Recognition of a tail assembly protein by a helical minibinder

The target is a tail assembly protein, shown here as a sequence that may cover only one of its domains.

Target sequence: MDFLFLQKSLEYHSDGSPKQTKLILTDEVGSQFICHLPADSINKSNDELVQEGADDIYNRFFPKRAENERFTSIEDWLRSAETERNERFVKLEADMQDKIDDAVAELTIMFTGFAGQFGAEAVEDVPKDTTPHDVEVEIEE

The site is a helical stretch of the target. The starting design, an 81-residue minibinder, lays two helices along it.

Starting design: SLAAALAELAALYQEILSNVTRFKEYLSEFKRVMKRLDKDDDEDDDKELKRLKRLILSIFSDIFDKIKTMKDRMKIAKKLN

Predicted complex (target, then binder):
């Protein structure tokens, strides 16, 4: 229902023979879902590919129900996928925070040394507390 | 003058620290809205998560651009003085 066709391409074996159809579906919030379908699916209409891709995604995430139970709500499945994307973003944010903290610590050392070398004995222009026991900038949550 | 250059670098450094504080605030708000959305499906909360993602990425990029600018200015000032 909320899956949209974005892109299709044929992938080949190293010998040049067709291997599989790579299908990319998107949703209304810009997420992308990669599906690998049989090579001959490249010739299907975009509407057929959206349905086949949605079924492939569903079977991968809910294999024990794929054959016998029509799943009562694609919306519940999509909400689970959105939650996973948000959780992955939170992990990315943690990595970004680590990178920021490392970069600021390095910059603080460079700036403190720069100010000391170029006549900052008064150190009135140091942006951080210059107590003798502080050796690096810490940023806490 | 060297004093003026140090004052400008100190101001840029403080701006970087302020943006790091803002980054952490947006991150906390994103986690809070995400918890609320998991509990109660709300279209306004979904829009807020999208807005916060954009803000977080934008301020992350800005922080690193300013750090690079500050490092470059320190290198230039060291060579000239």
């Amino acid at each position: 229902m909320d899956f949209l066709f974005l892109q299709k391409s044929l992938e080949y074996h190293s010998d040049g023979s067709p291997k599989q159809t790579k299908l990319i579906l998107t949703d209304e919030v810009g997420s992308q879902f990669i599906c690998h379908l049989p090579a001959d699916s490249i010739n299907k209409s975009n509407d057929e590919l959206v349905q086949e891709g949605a079924d492939d995604i569903y079977n991968r995430f809910f294999p024990k129900r794929a054959e016998n139970e029509r799943f009562t709500s694609i919306e519940d499945w999509l909400r689970s996928a959105e939650t996973e994307r948000n959780e992955r973003f939170v992990k990315l944010e943690a990595d970004m925070q680590d990178k920021i903290d490392d970069a600021v610590a390095e910059l603080t050392i460079m700036f403190t040394g720069f100010a000391g070398q170029f006549g900052a004995e008064a150190v009135e222009d140091v942006p951080k507390d210059t107590t003798p026991h502080d050796v690096e900038v810490e940023i806490e949550e | 003058s060297l004093a003026a250059a140090l004052a400008e670098l100190a101001a840029l450094y403080q701006e970087i620290l302020s943006n790091v504080t803002r980054f952490k605030e947006y991150l906390s708000e994103f986690k809070r809205v995400m918890k609320r959305l998991d509990k109660d499906d709300d279209e306004d909360d979904d829009k807020e998560l999208k807005r916060l993602k954009r803000l977080i990425l934008s301020i992350f990029s800005d922080i690193f651009d300013k750090i690079k600018t500050m490092k470059d200015r320190m290198k230039i000032a060291k060579k000239l003085n």

Every structure and every change in binding described here is a computational prediction, not an experimental observation.

At the outset the binder spans the target from N86 to F118, meeting polar residues such as E93 and Q97 and nonpolar ones such as F89, I100, L107 and F111. Each trial makes one or more replacements in the binder and is compared with the best design so far, initially the starting design.

Trial 1. The replacements are F23S, K31R, I67F and M74K. In the binder's first helix, F23 rests on the target's M96, Q97 and I100, and K31 grazes V90 and E93. In the second, I67 meets the target's A103 and L107, and M74 meets M110, F111 and F114. The set is predicted to impair binding greatly, and no reliable placement emerges. Removing a ring and putting a charge into a nonpolar patch could both be costly, but their effects cannot be separated.

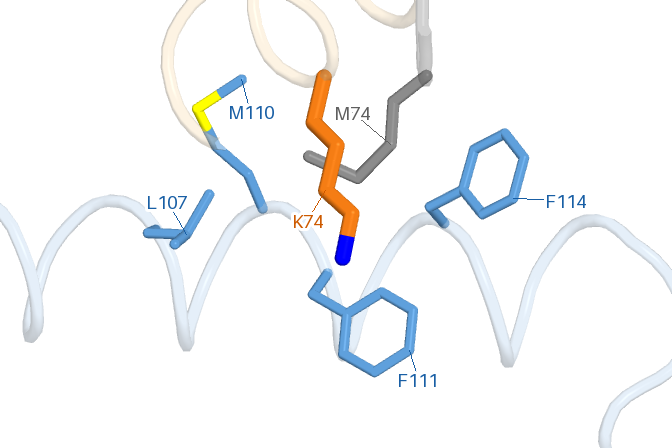
M74K near the target's L107, M110, F111 and F114, with the old side chain gray, the new one orange and target residues blue. The close-ups each come from a single predicted structure, whose polar contacts are dashed; the discussion ignores those that don't recur across predictions.

Trial 2. M70R replaces a second-helix methionine that lies against the target's L107 and F111. This alone is predicted to impair binding severely, leaving the binder's position uncertain. Methionine is flexible and nonpolar, whereas arginine ends in a charged group that needs water or polar partners. The leucine and phenylalanine probably offer nothing to pay for burying it.

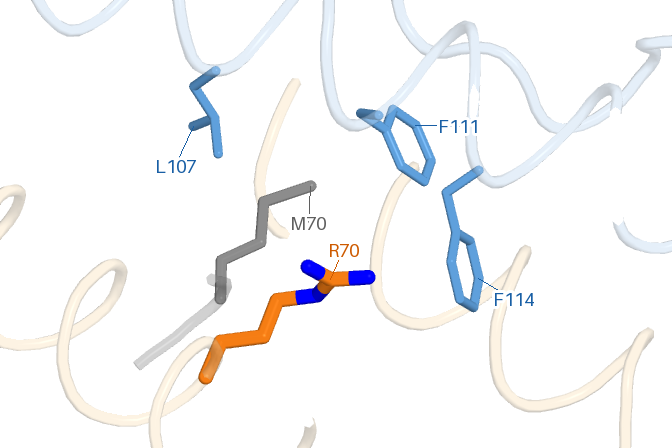
M70R beside the target's L107, F111 and F114.

Trial 3. V20F enlarges a first-helix side chain that touches the target's I100. The replacement is predicted to impair binding sharply, and the model finds no convincing arrangement. Both residues are hydrophobic, so size is the likely difficulty: a phenyl ring may not fit where valine sits between the helices.

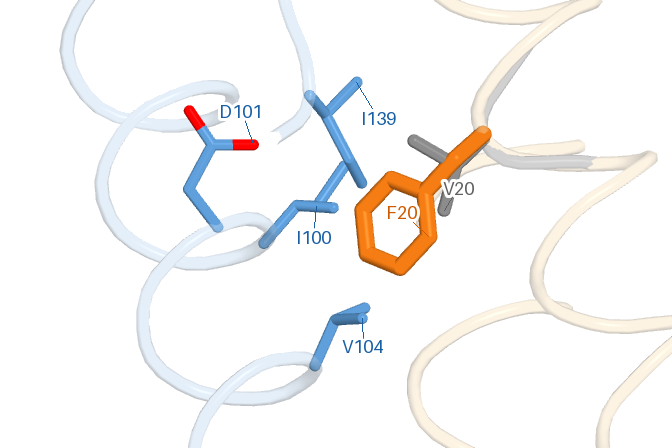
V20F with the target's I100, D101 and V104.

Trial 4. F30Y adds a hydroxyl to a first-helix ring that contacts the target's N86, F89 and V90. It is predicted to impair binding. The tyrosine keeps F89 and reaches E93 but loses N86 and V90, which suggests that accommodating the hydroxyl moves the ring out of a snug seat.

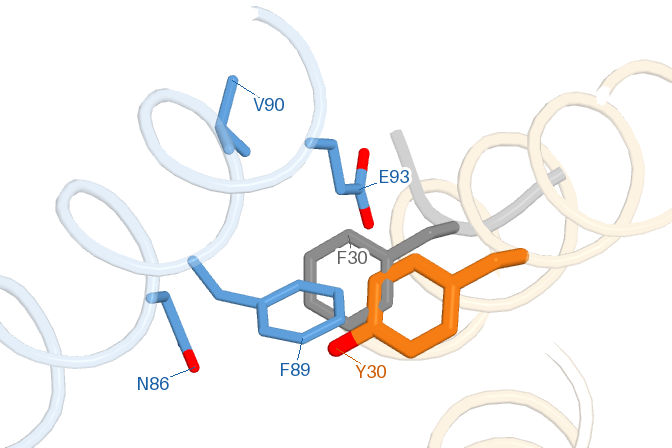
F30Y among the target's N86, F89, V90 and E93.

Trial 5. Y13Q, K24V, F60V and A77I are made together. The binder's Y13 lies on the target's L107, T108 and F111 and hydrogen-bonds to T108. K24 brushes the target's D101, F60 covers M96 and I100, and A77 touches F114. The combination is predicted to impair binding, with no dependable structure for the complex. Losing two aromatic rings plausibly leaves nonpolar target surface uncovered, though neither loss is tested alone.

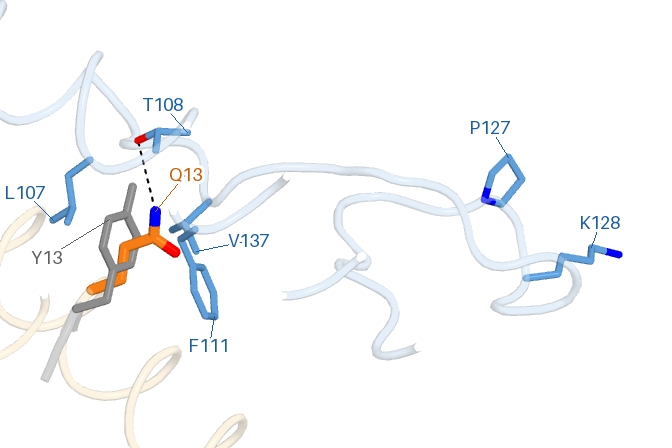
Y13Q near the target's L107, T108 and F111.

Trial 6. I63F puts a ring at a second-helix position that only skims the target's I100. The change is predicted to impair binding, and the new contacts cannot be established. A light contact need not mean spare room, and the ring may crowd its neighbors, including those in the binder itself.

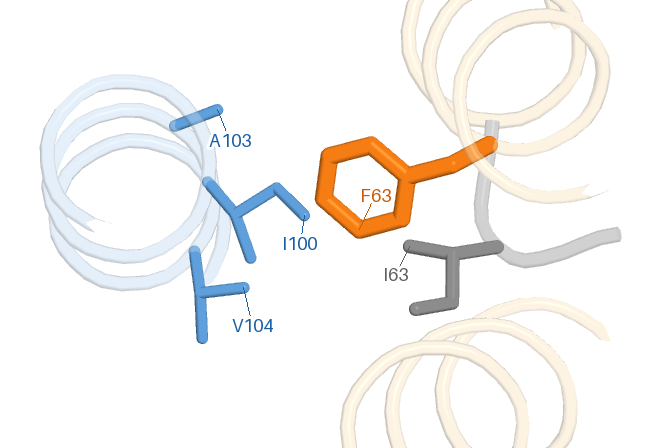
I63F beside the target's I100, A103 and V104.

Trial 7. L6F, L9V, Y13R and F30Y all fall in the first helix. L6 contacts the target's F114 and A115, and L9 contacts F111 and F114. Y13 holds the target's L107, T108 and F111, while F30 holds N86, F89 and V90. Together the replacements are predicted to impair binding greatly, and no trustworthy geometry results. F30Y is already unfavorable alone, and the other three may add to the cost by reshaping the surface that faces the target's phenylalanines.

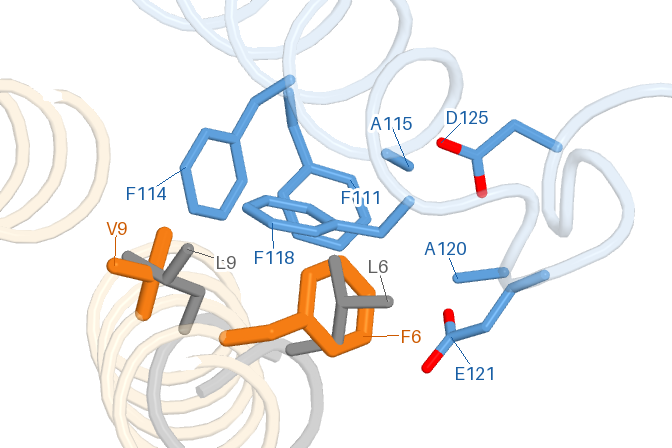
L6F and L9V with the target's F111, F114, A115 and F118.

Trial 8. The replacements are Y13K, K53R, I67A and K78S. Y13 sits on the target's L107, T108 and F111, and K53 hydrogen-bonds to the target's N86 while lying along F89. I67 meets the target's A103 and L107, and K78 just reaches F114 and Q117. This variant is predicted to impair binding and has no well-defined placement. Lysine and alanine offer less nonpolar surface than the tyrosine and isoleucine they replace, which could weaken packing around the target's L107.

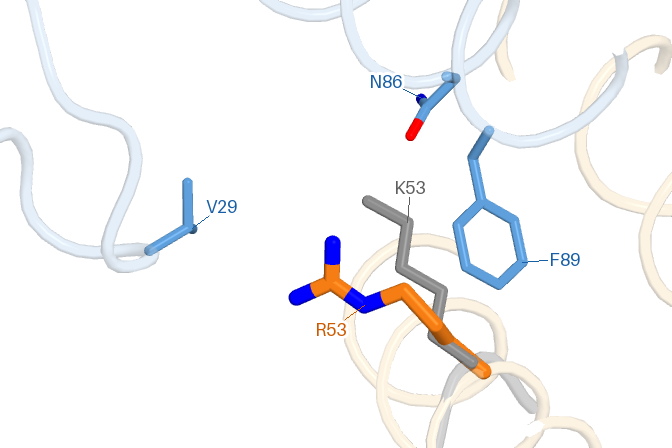
K53R near the target's N86 and F89.

Trial 9. L9V and Y13R are combined with D41G and T69I. The binder's L9 and Y13 share the target's F111, with L9 also on F114 and Y13 on L107 and T108. Neither D41, in the connecting loop, nor T69, in the second helix, has a steady target contact. The set is predicted to impair binding severely, again without a reliable structure. Suspicion falls on the pair shared with trial 7, although a loop glycine could also loosen the binder.

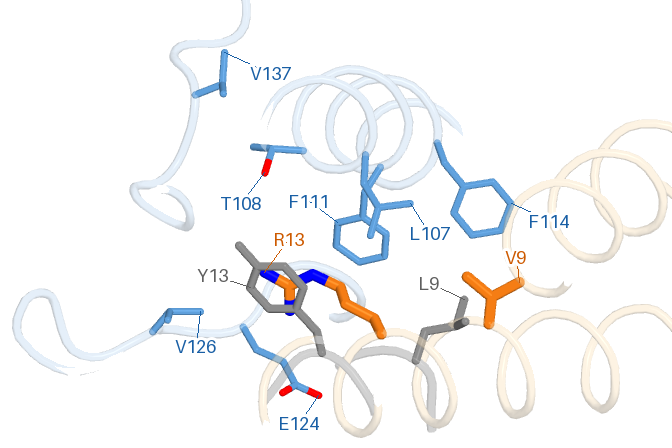
Y13R and L9V with the target's L107, T108, F111 and F114.

Trial 10. L17F, M70L, M74Y and A77Y are introduced. The binder's L17 grazes the target's V104. Along the second helix, M70 meets the target's L107 and F111, M74 meets M110, F111 and F114, and A77 meets F114. The replacements are predicted to impair binding heavily, and how the variant would sit is unresolved. Three added rings and a branched leucine may be too bulky for a surface that accommodates pliable methionines.

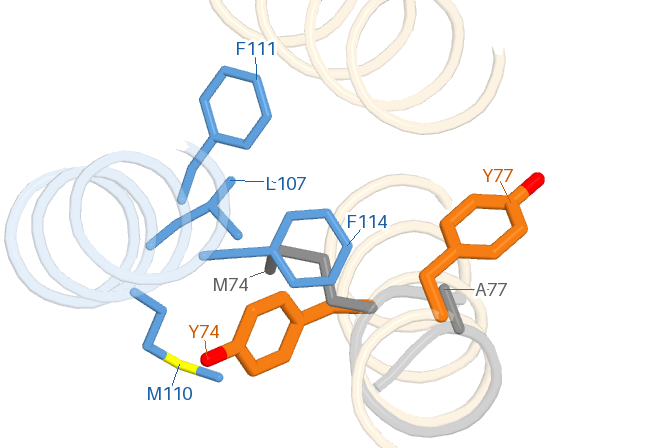
M74Y and A77Y against the target's L107, M110, F111 and F114.

Trial 11. F60Y adds a hydroxyl to the second-helix ring that covers the target's M96 and I100. This is predicted to improve binding greatly, and the variant becomes the best design so far. Tyrosine keeps both contacts, and the binder's I56 now also reaches M96. No new hydrogen bond to the target appears, so the contacts do not account for the size of the gain. The contrast with F30Y shows how much the same chemical change depends on its surroundings.

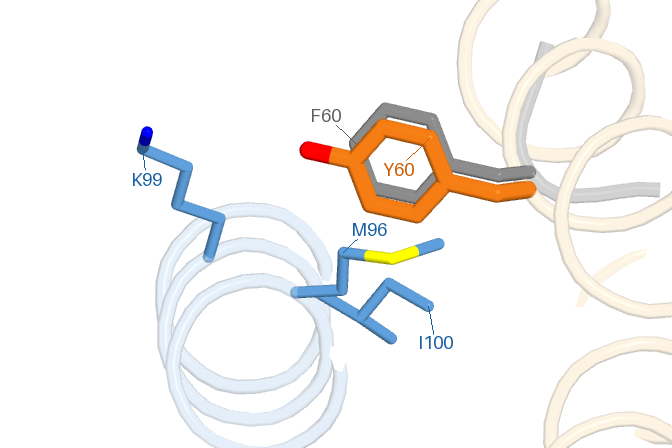
F60Y with the target's M96, K99 and I100.

Trial 12. F23I, K31R, M34F and K53R are made on the design carrying Y60. F23 contacts the target's M96, Q97 and I100, and K31 skims V90 and E93. M34 lies on the target's N86, E87 and V90, while K53 hydrogen-bonds to N86 and touches F89. The set is predicted to impair binding greatly. The binder shifts: I23 retains only the target's I100, F34 moves to R85, and R53 meets L78 and approaches the like-charged R79. Salt bridges form from the binder's R31 and D38 to the target's E93 and R85, but apparently cannot offset the disrupted packing.

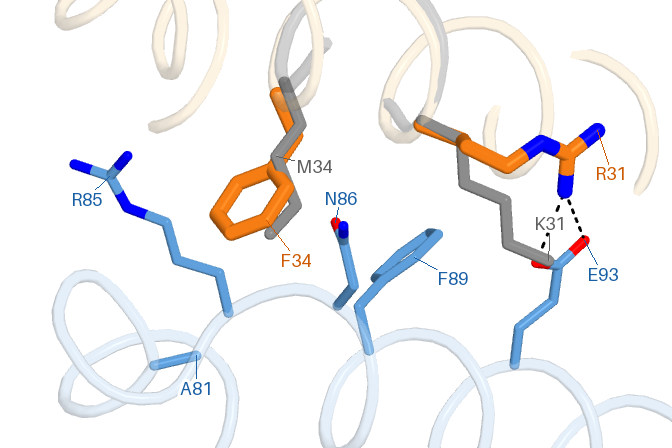
M34F and K31R near the target's R85, N86, F89 and E93.

Trial 13. The replacements are A3L, L49H, I67M and A77V. The binder's A3 has no steady target contact, L49 brushes the target's N86, I67 meets A103 and L107, and A77 touches F114. They are predicted to impair binding by a wide margin, and no credible arrangement is found. The contacts give no clear cause, although valine and histidine both favor helices less than the residues they replace.

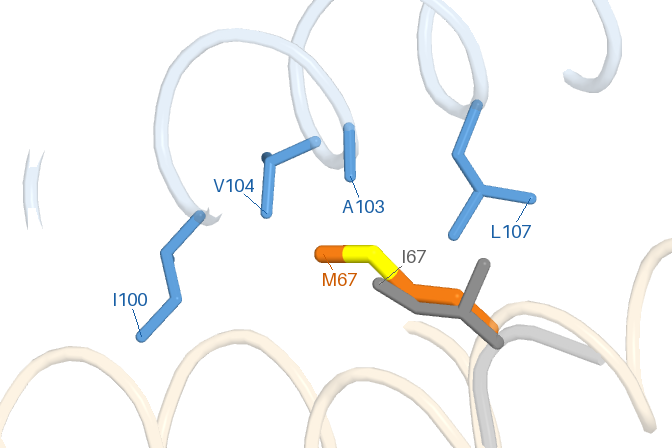
I67M beside the target's I100, A103, V104 and L107.

Trial 14. S18Q, L27S, D46Y and K71Y are made together. In the first helix, S18 has no steady partner and L27 rests on the target's E93 and Q97. In the second, D46 lies near the like-charged E82 of the target, and K71 forms a salt bridge with E106 and touches M110. The combination is predicted to improve binding, and all four join Y60 in the best design so far. Q18 still has no partner, and S27 only grazes the target's E93. Y46 lies against the target's E82, and Y71 covers L107 and M110. The binder's D41 gains a salt bridge to the target's R79, while its I67 loses L107. Relief of charge repulsion and added aromatic packing are plausible reasons, but no single replacement can be credited.

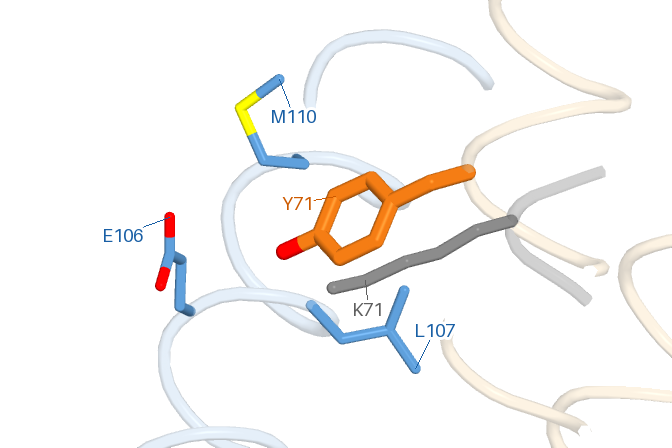
K71Y with the target's E106, L107 and M110.

Trial 15. L57D places an acid where a second-helix leucine contacts the target's F89 and M96. It is predicted to impair binding. The binder moves, leaving D57 in faint contact with the target's F71, and the binder's F30 loses the target's N86 and V90. A carboxylate is costly to bury against nonpolar side chains, which probably drives the rearrangement.

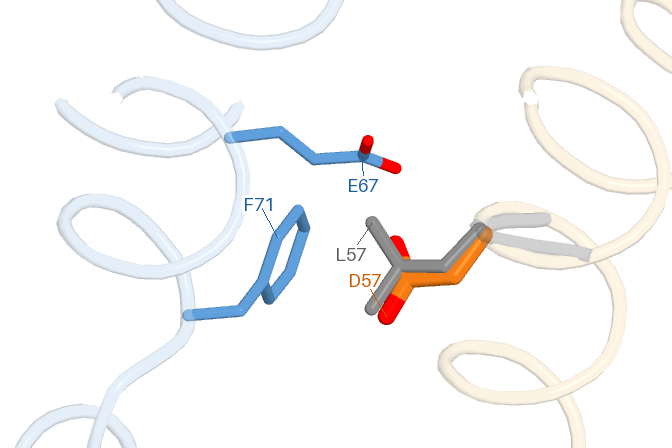
L57D near the target's E67 and F71.

Trial 16. V20T exchanges a methyl for a hydroxyl in the binder side chain touching the target's I100. Predicted binding is essentially unchanged, and V20 is retained. Threonine has nearly the shape of valine and keeps the contact. Taken with V20F, this suggests that the position is more sensitive to bulk than to modest polarity.

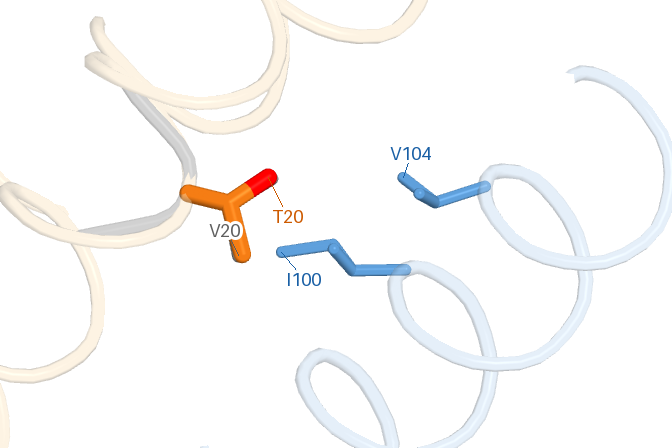
V20T beside the target's I100 and V104.

Trial 17. A10V enlarges a first-helix residue that now only brushes the target's F111. The replacement is predicted to leave binding about the same and is not carried forward. Valine sits more fully against F111, while the binder's L6 trades the target's F114 for F111. Packing seems to be redistributed with no net benefit.

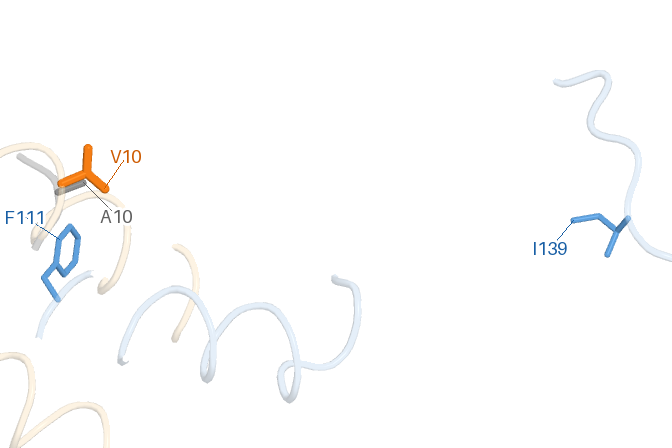
A10V with the target's F111 and I139.

Trial 18. The replacements are L2F, F30H, K53L and I56T. L2 touches the target's F118, and F30 contacts N86, F89, V90 and E93. K53 hydrogen-bonds to the target's N86 and lies on F89, while I56 meets F89 and E93. The set is predicted to impair binding. F2 keeps the target's F118, and H30 gains a hydrogen bond to E93 but loses N86 and V90. L53 keeps the target's F89 without the bond to N86, and T56 only skims E93 and M96. The new polar contact probably fails to make up for thinner packing in this region.

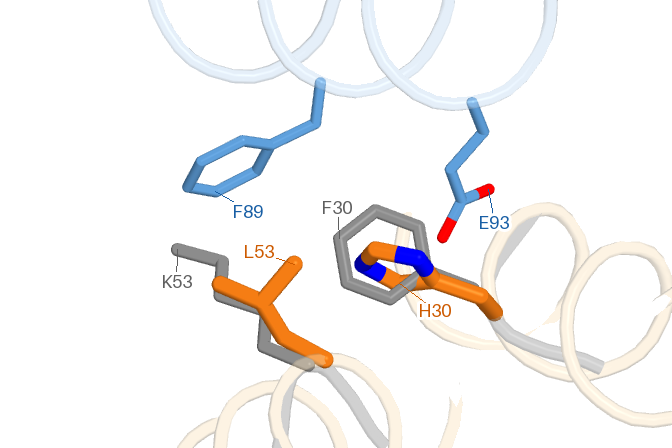
F30H and K53L beside the target's F89 and E93.

Trial 19. A10W, Y13L, F23S and Y60L are combined. A10 grazes the target's F111, and Y13 lies on L107, T108 and F111 with its hydrogen bond to T108. F23 and Y60 share the target's M96 and I100, with F23 also on Q97. These replacements are predicted to impair binding greatly. The binder shifts, with W10 on the target's F111, L13 scarcely reaching T108, S23 hydrogen-bonding to Q97, and L60 meeting W77 and M96. The binder's V20, S23 and L60 all lack contact with the target's I100, suggesting that the center of the interface has come apart.

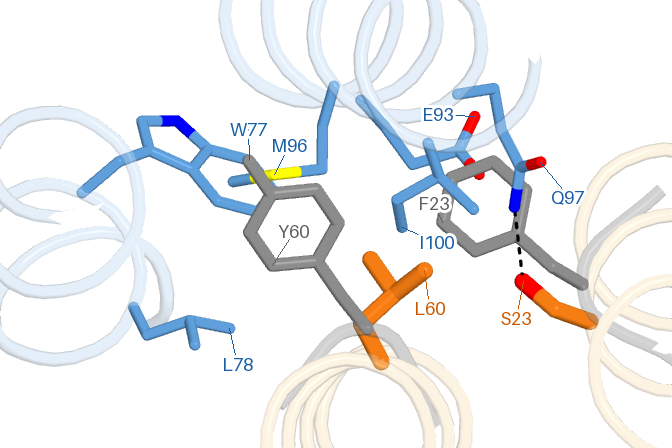
Y60L and F23S with the target's W77, M96, Q97 and I100.

The best design overall is that of trial 14, carrying S18Q, L27S, D46Y, F60Y and K71Y. It is predicted to bind far better than the starting design, and its interface is modelled with confidence.

Final design: SLAAALAELAALYQEILQNVTRFKEYSSEFKRVMKRLDKDDDEDDYKELKRLKRLILSIYSDIFDKIKTMYDRMKIAKKLN

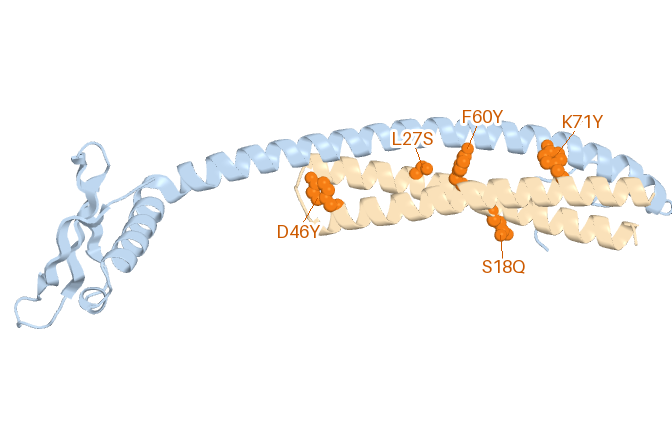
The whole final complex, with the target pale blue, the binder pale orange and side chains that differ from the start as orange spheres.

For this target, the predictions favor a continuous, closely fitted nonpolar face. At one end, the binder's F30 and L57 cover the target's F89, and K53 adds a hydrogen bond to N86. In the middle, the binder's F23 and Y60 cover the target's M96 and I100, beside a compact valine or threonine at position 20. Tyrosine at 60 is the only replacement with a predicted gain on its own. Farther along, the binder's L6, L9, Y13, M70 and M74 fit around the target's L107, F111 and F114. Every variant lacking Y13 fares worse, though each has other changes too. Tyrosines at binder positions 46 and 71 are favored as part of a group, which also removes an acid near the target's E82.

The predictions argue against arginine at binder position 70, aspartate at 57, phenylalanine at 20 or 63, and tyrosine at 30. More broadly, they favor keeping charges off the nonpolar face, adding bulk with caution, and preserving established packing ahead of gaining a new salt bridge or hydrogen bond.